The target is the PCI domain of eukaryotic translation initiation factor 3 subunit A from Caenorhabditis briggsae.

Target sequence: AQEQATRVLLATLSIPEGSDLPSDLSRNLDIEEQHVANMRLLSNLLRLPIAPTKVGILKEAARIGVPEAAGQVAKDLFKLLESNFSPLRVAKDVQSVLDTITRPDHLQYVESLQAVAAVKALKQVSVIYEAISWERIRKIIPFYHDLALERLVVEASKHRIVKAQLDHRADCVRFGSSDA

Starting minibinder: SEEEYIKKIFRKIFRLIDDLLEKTDDKELKDILRAMRNRLERMEKNGDPEDQMDELEKIMEFLLEIRRYILSQN

The predicted pose of the binder on its target:
């Protein structure tokens, strides 16, 4: 019971932000098929409609007591990602919990959970600041190396999650509408 | 006028930020609120009203989340 609740919660929390079945704006065949399979499995276990949203899955999991039944790691992640408000700390705090995972069957969610936390952190940064230095954004999202961090900013902008431009001369990311 | 409407929105947001700064002792949260205030001052002076509405809406939503968080701590 606890193991199944833990897997349901980890899988649900790892669903990409801004993605709904069947409307994913970004397509990579292997990645897309993995996410679709995860959504179908969760829908069957939770008795949800054929094309649920992440919000819908989370709401139903909460209704039937999945977070209360899950192991402590999954509970902590649920709190950090869905219940608590931790401005600019969410990625760092999520990584601290992820660092405690040793079970191979839980490790499969680490990469997806990092991505979810990184998007949440970037959205917060984009609202707070006009521009942020690369040095500072590395500290806010510490588990991504420079190439991955650049990809995050570019992909989030492509999918209109944020309005962001890379400024390689000033070594920063700028947010919002340009002056011209 | 659209300009007067935008000015009213800025005034409301500045009031909300100042109110939240008084209601929290969290240093990090105060630094965030001050950074947002500084950004908004530059937006008001330099920005195009038509381009600002989406950003102001997102800022307001974030501030309302901050308010809910601060109130939940009391």
């Amino acid at each position: 019971a606890q193991e199944q609740a833990t897997r349901v919660l980890l899988a649900t929390l790892s669903i990409p932000e801004g993605s709904d079945l069947p409307s994913d704006l970004s397509r990579n065949l292997d990645i897309e098929e993995q996410h679709v399979a995860n959504m179908r499995l969760l829908s069957n276990l939770l008795r949800l409609p054929i094309a649920p949203t992440k919000v819908g899955i989370l709401k139903e999991a909460a209704r039937i007591g999945v977070p209360e039944a899950a192991g402590q790691v999954a509970k902590d992640l649920f709190k950090l990602l869905e219940s608590n408000f931790s401005p600019l700390r969410v990625a760092k705090d999520v990584q601290s919990v992820l660092d405690t995972i040793t079970r191979p069957d839980h490790l499969q969610y680490v990469e997806s959970l990092q991505a979810v936390a990184a998007v949440k952190a970037l959205k917060q940064v984009s609202v707070i600041y006009e521009a942020i230095s690369w040095e500072r954004i590395r500290k806010i999202i510490p588990f991504y190396h420079d190439l991955a961090l650049e990809r995050l900013v570019v992909e989030a902008s492509k999918h209109r999650i944020v309005k962001a431009q890379l400024d390689h001369r000033a070594d920063c990311v700028r947010f919002g509408s340009s002056d011209a | 006028s659209e300009e007067e409407y935008i000015k009213k929105i800025f005034r409301k947001i500045f009031r909300l930020i100042d109110d939240l700064l008084e209601k929290t002792d969290d240093k990090e949260l105060k630094d965030i609120l001050r950074a947002m205030r500084n950004r908004l001052e530059r937006m008001e002076k330099n920005g195009d009203p038509e381009d600002q509405m989406d950003e102001l809406e997102k800022i307001m939503e974030f501030l309302l989340e901050i308010r809910r968080y601060i109130l939940s701590q009391n």

All structures and effects on binding described here are computer predictions, not measurements.

What happens when Arg39, in the binder's second helix, is swapped to Lys? Predicted affinity rises. Arginine hydrogen-bonds to the backbone of the target's Ser126, Val127 and Tyr129, and lies against Tyr129 and Glu130. Lysine keeps all of this except the Tyr129 hydrogen bond, so the contacts alone do not explain the gain. Its compact charged tip may fit better among the backbone carbonyls where a target helix gives way to a loop. This mutant becomes the template, the design on which further swaps are made.

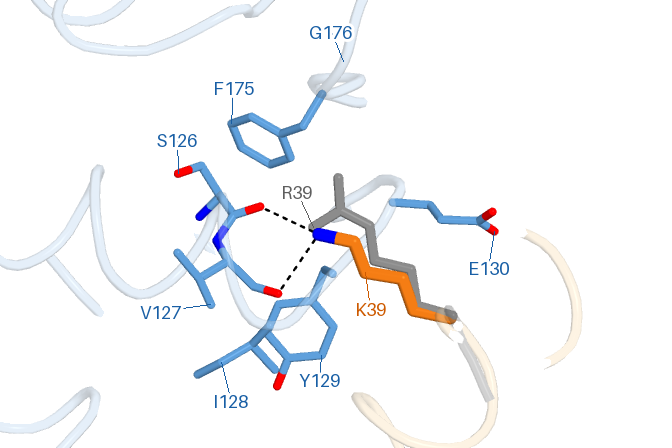
Arg39 to Lys near the target's Ser126 to Glu130, with the old side chain in gray, the new one in orange and target residues in blue. Throughout, dashed lines are the polar contacts of just the one model drawn; the text follows the consensus of the predictions, so the two can differ.

How does the binder respond to Glu55 to Ile, in its third helix? Predicted binding is reduced. The glutamate only grazes the target's Ser126 and Val127, and isoleucine grazes just Val127. A greasy side chain at this edge apparently finds too little to bury to make up for losing a polar one. The template keeps Glu55.

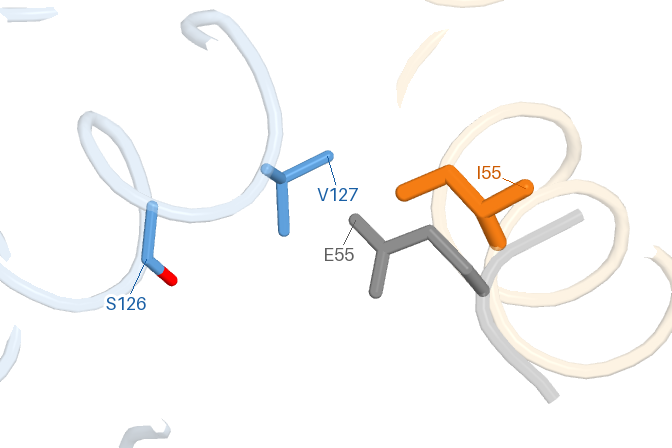
Glu55 to Ile, with the target's Ser126 and Val127.

What if the binder's Lys39 is changed to Ser? Predicted affinity falls sharply. Serine hydrogen-bonds to the backbone of the target's Ile128 and Glu130, but gives up the bonds to Ser126 and Val127 and the packing against Tyr129 and Glu130. Hydrogen bonding alone seems insufficient here, with reach and positive charge probably mattering too. Lys39 stays.

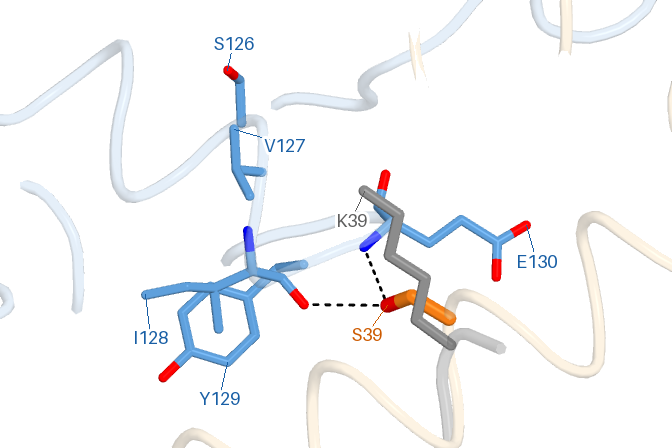
Lys39 to Ser, with the target's Ser126 to Glu130.

What comes of Phe62 to Ala, in the binder's third helix? The swap is expected to reduce affinity. The ring rests against the target's Phe85, Gln124, Val127 and Ile128, whereas alanine hardly reaches Val127. Elsewhere, the binder's Glu65 and Ile66 lose touch with the target's Phe85, and its Ile32 with Pro87. The ring thus appears both to fill a largely hydrophobic patch and to seat its neighbours, and it remains in the template.

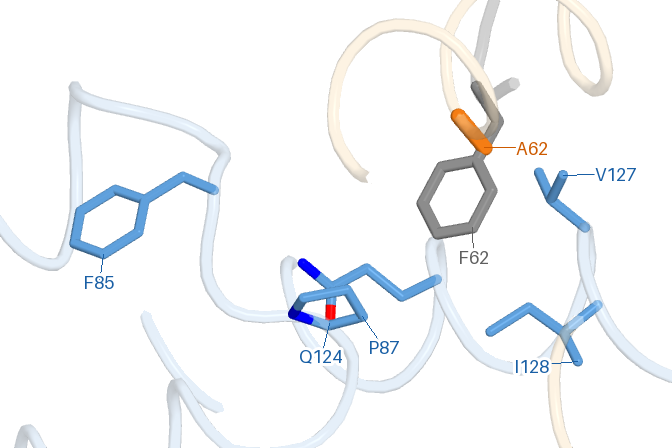
Phe62 to Ala, with the target's Phe85, Pro87, Gln124, Val127 and Ile128.

What does reversing a charge with Glu65 to Arg do? Predicted binding is essentially unchanged. Either side chain, projecting from the binder's third helix, leans on the target's Phe85. That contact probably uses the hydrocarbon stem both residues share, leaving the charge at the tip unimportant. The template retains Glu65.

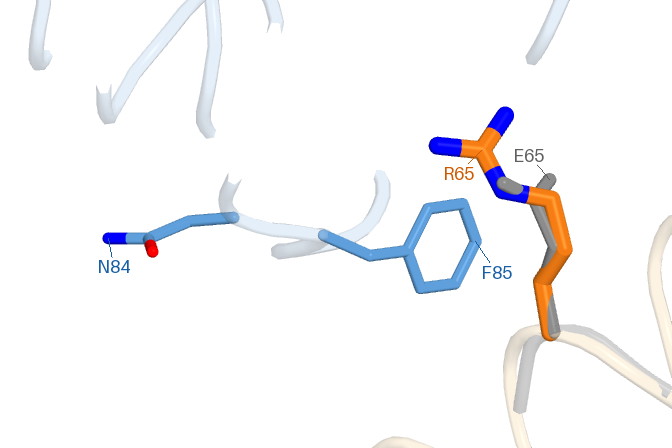
Glu65 to Arg, with the target's Asn84 and Phe85.

How does a mutant with both Lys39 to Tyr and Arg42 to Gln fare? Predicted affinity drops steeply. In the template, the binder's Lys39 bonds to the target backbone, while Arg42, a helical turn away, lies against the target's Glu130 and forms a salt bridge with it. The mutant cannot be placed reliably on the target, so its contacts are unknown. Losing both positive charges beside Glu130 is a plausible cause, but the swaps cannot be judged separately. Neither is kept.

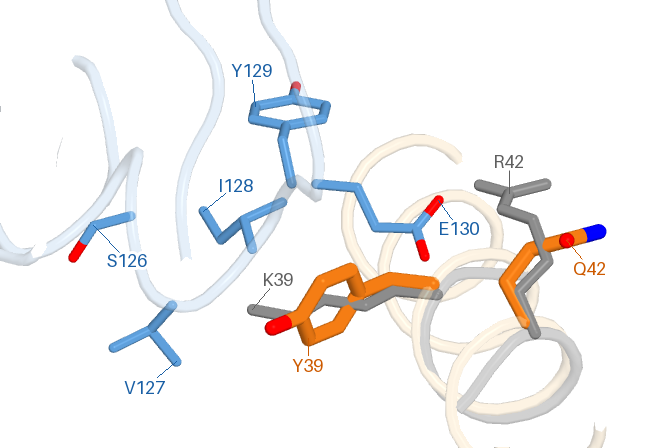
Lys39 to Tyr and Arg42 to Gln, laid onto the template's pose beside the target's Ser126 to Glu130.

What about Glu28 to Pro, early in the binder's second helix? Predicted binding stays about the same. The glutamate forms a salt bridge with the target's Arg89, while proline makes no lasting contact. The bridge seems to be worth little, as is common for charge pairs exposed to water, and proline is often tolerated near the start of a helix. With nothing gained, Glu28 stays.

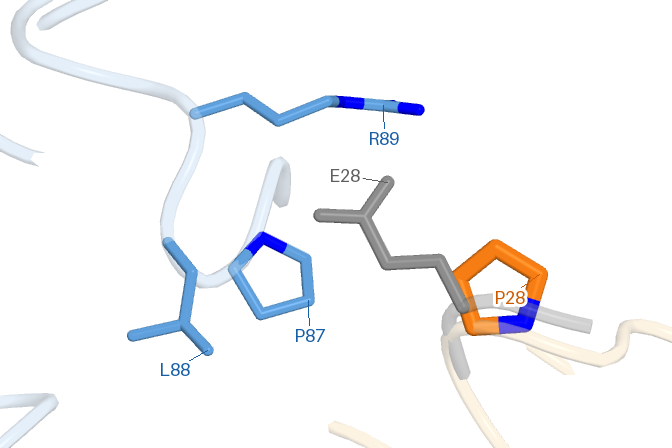
Glu28 to Pro, with the target's Pro87, Leu88 and Arg89.

What follows from pairing Lys39 to Ala with Ile66 to Met? Predicted binding is greatly reduced. The binder's Ala39 touches only the target's Glu130 and makes no backbone hydrogen bonds, while Met66, in the third helix, sits against the target's Phe85 as isoleucine does. The binder's Phe62 gains contact with Pro87, and its Arg42 stops packing against Glu130. The earlier serine mutant points to the missing lysine as the likelier cause, although Met66 is not tested alone. Both swaps are dropped.

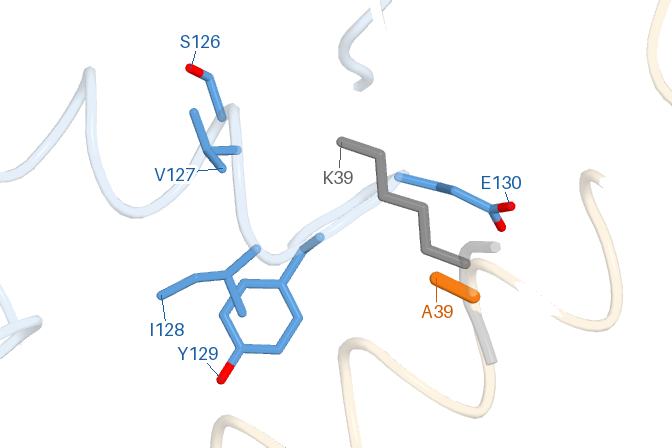
Lys39 to Ala, with the target's Ser126 to Glu130.

What is the effect of Arg42 to Pro together with Glu55 to Asp? Predicted affinity falls. The binder's Pro42 loses arginine's salt bridge and packing with the target's Glu130. Asp55 forms a new salt bridge with the target's Lys163, and the binder's Leu29 settles against Pro87, but these gains evidently do not compensate. Proline, which lacks a backbone amide hydrogen, may also disturb the second helix, though either swap could contribute. The template stands.

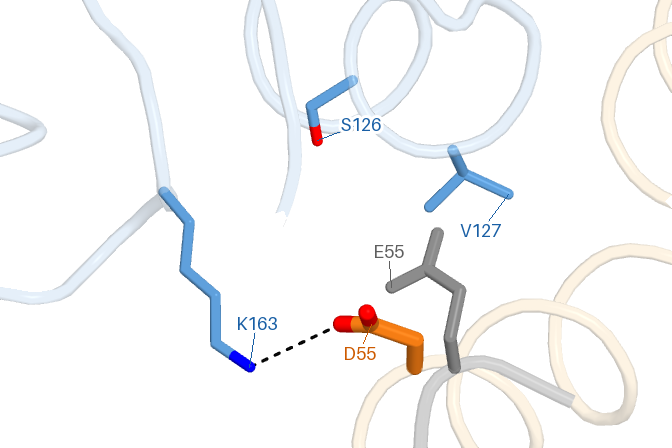
Glu55 to Asp, with the target's Ser126, Val127 and Lys163.

Where does combining Lys39 to Arg with Phe62 to Met lead? The pair is expected to reduce affinity. The binder's Arg39 regains the hydrogen bond to the target's Tyr129 backbone, Met62 touches the same residues as phenylalanine, and the binder's Glu55 gains a bond to the backbone of the target's Ser177. These contacts do not account for the decline. The first mutant already favors lysine over arginine, so methionine's share is uncertain. Neither swap is adopted.

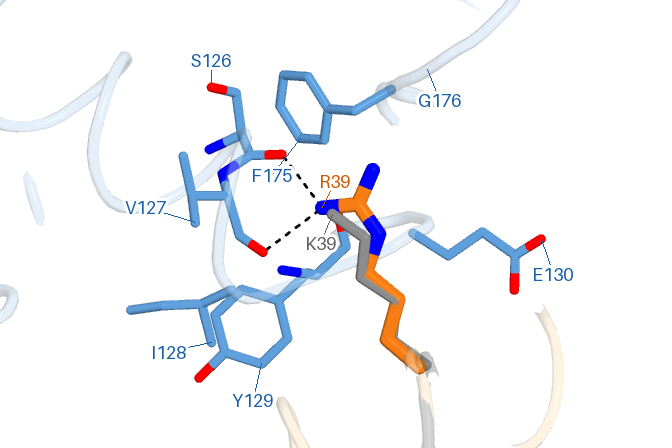
Lys39 to Arg, with the target's Ser126 to Glu130, Phe175 and Gly176.

What does the binder make of Lys39 to Ile? Predicted affinity falls a long way. No dependable bound structure emerges, so there are no new contacts to inspect. Isoleucine's short, branched side chain cannot donate the hydrogen bonds that lysine makes to the target's Ser126 and Val127, which likely explains the loss. The template keeps its lysine.

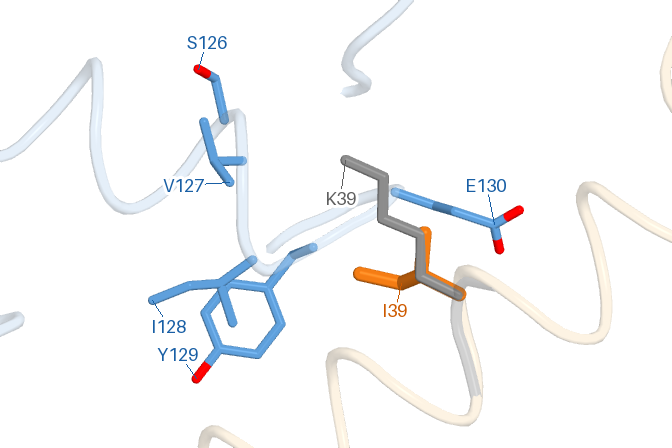
Lys39 to Ile, laid onto the template's pose beside the target's Ser126 to Glu130.

How do Glu28 to Phe and Ile32 to Val play out together in the binder's second helix? Predicted binding is reduced. Phe28 trades the salt bridge for packing against the target's Pro87, Leu88 and Arg89. Val32, one carbon smaller than isoleucine, still touches the target's Ile128 but no longer reaches Pro87 or Leu88. Since position 28 tolerates proline, the thinner packing at 32 is the more likely culprit, though a cost from the new ring cannot be excluded. Both swaps are set aside.

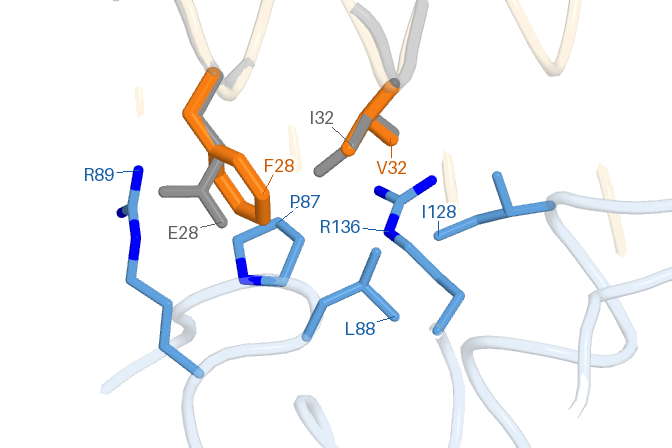
Ile32 to Val and Glu28 to Phe, with the target's Pro87, Leu88, Arg89, Ile128 and Arg136.

What results from Leu29 to Arg in the binder's second helix plus Ile59 to Ala in its third? Predicted affinity goes down. Leu29 only brushes the target's Pro87, and arginine makes no consistent contact. Ile59 and Ala59 both just skim the target's Val127, and the binder's Asp51 gains a hydrogen bond to the target's Ser177. Such small changes explain little; the original hydrophobic residues may help hold the binder's own helices together. Both remain in the template.

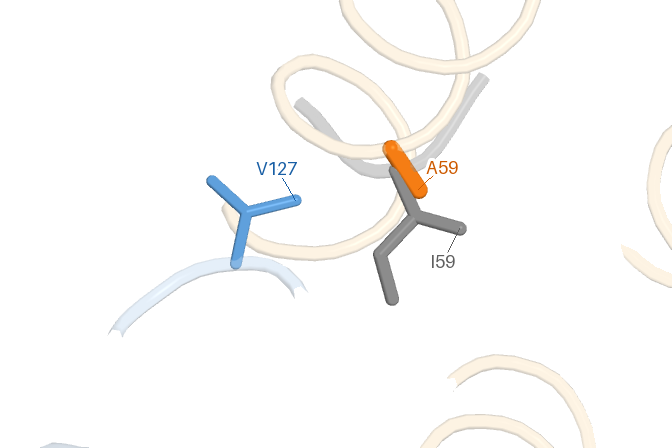
Ile59 to Ala, with the target's Val127.

And what of the binder's Lys39 to Phe? This swap is expected to reduce affinity greatly. The modelled complex is too uncertain to read contacts from. A phenyl ring has bulk but neither a charge nor a hydrogen-bond donor for the target's Ser126 and Val127 backbone, so size alone appears unable to replace lysine. The swap is discarded.

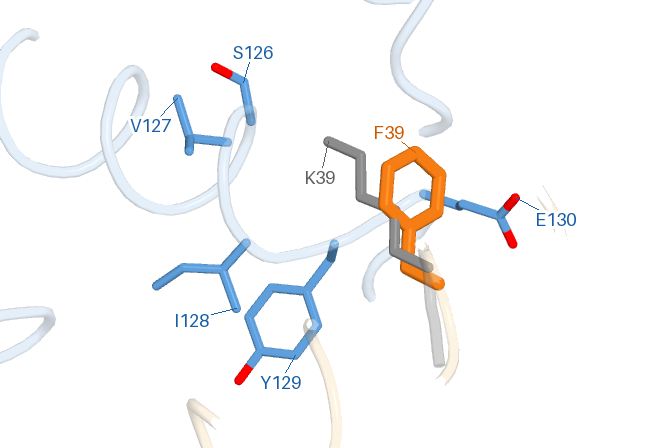
Lys39 to Phe, laid onto the template's pose beside the target's Ser126 to Glu130.

What happens with Lys39 to Ala alongside Arg42 to Tyr? Predicted binding is much reduced, and the binder's position on the target is unresolved. The swaps remove the groups that bond to the target's Ser126 and Val127 backbone and pair with its Glu130. The earlier Ala39 mutant also loses heavily, so this result says little about tyrosine at 42. Neither swap is carried forward.

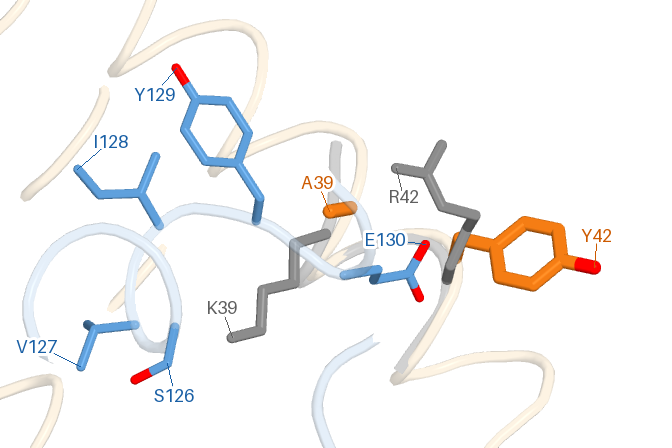
Lys39 to Ala and Arg42 to Tyr, laid onto the template's pose beside the target's Ser126 to Glu130.

What does Arg42 to Phe do in combination with Asp51 to Glu? Predicted binding is improved. The binder's Phe42 gives up the salt bridge to the target's Glu130 but still lies against that residue. In the third helix, Asp51 has no persistent contact, while the longer Glu51 just reaches the target's Ser177. The ring may cover Glu130's stem well, or glutamate may stabilize the helix, but neither swap can be credited alone. The salt bridge does appear dispensable, and this mutant becomes the template.

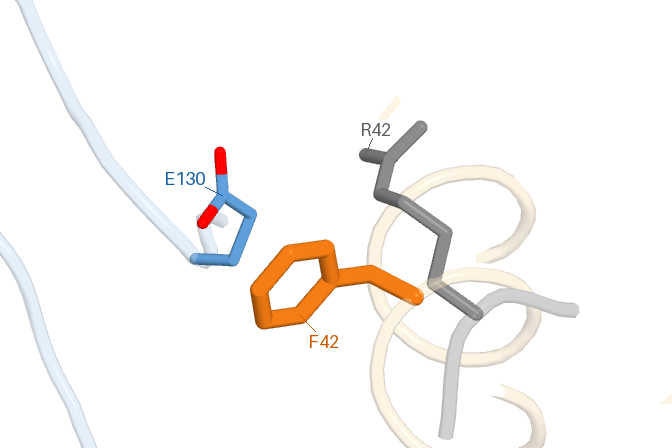
Arg42 to Phe, with the target's Glu130.

How does this template take Ile59 to Gln? Predicted affinity falls markedly. Isoleucine makes only glancing contact with the target's Val127, whereas glutamine hydrogen-bonds to that residue's backbone, so the contacts do not explain the loss. A polar amide may weaken the binder's hydrophobic core or compete with its Lys39 for the same backbone. Ile59 is retained.

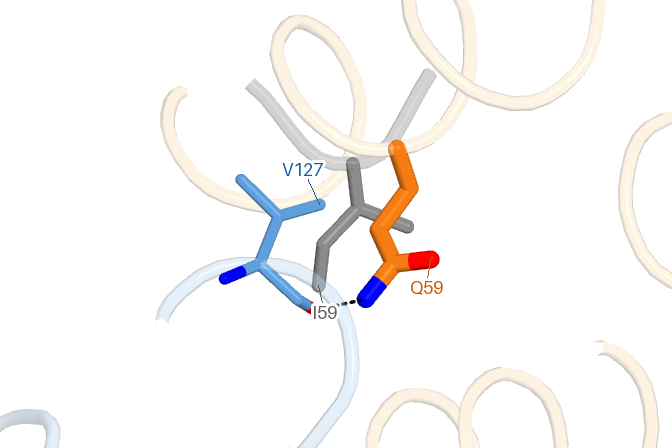
Ile59 to Gln, with the target's Val127.

The best design overall carries Arg39 to Lys, Arg42 to Phe and Asp51 to Glu. Its predicted binding is much improved over the start, and its interface is modelled with confidence.

Final sequence: SEEEYIKKIFRKIFRLIDDLLEKTDDKELKDILRAMRNKLEFMEKNGDPEEQMDELEKIMEFLLEIRRYILSQN

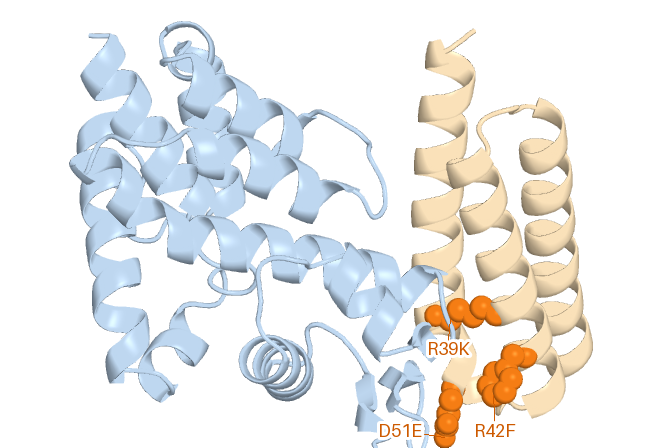
The final complex, with the target in pale blue, the binder in pale orange and the side chains that differ from the start as orange spheres.

Against this target, the predictions favor above all a long, positively charged hydrogen-bond donor at binder position 39, preferably lysine. In the final model it bonds to the backbone of the target's Ser126, Val127 and Tyr129. Every mutant with a small, branched or aromatic residue there loses heavily.

They also favor full hydrophobic coverage of the neighbouring surface. The binder's Phe62 covers the target's Phe85, Val127 and Ile128, and its Ile32 spans Pro87, Leu88 and Ile128. Around them, the binder's Ala35 meets Tyr129, Met36 meets Ile128, and Glu65, Ile66 and Tyr69 gather at Phe85. Charge appears to matter little at 28 and 65, and Phe42 is favored over arginine when paired with Glu51. The predictions argue against shrinking Phe62, putting isoleucine at 55 or glutamine at 59, and, less certainly, trimming Ile32 or placing proline at 42.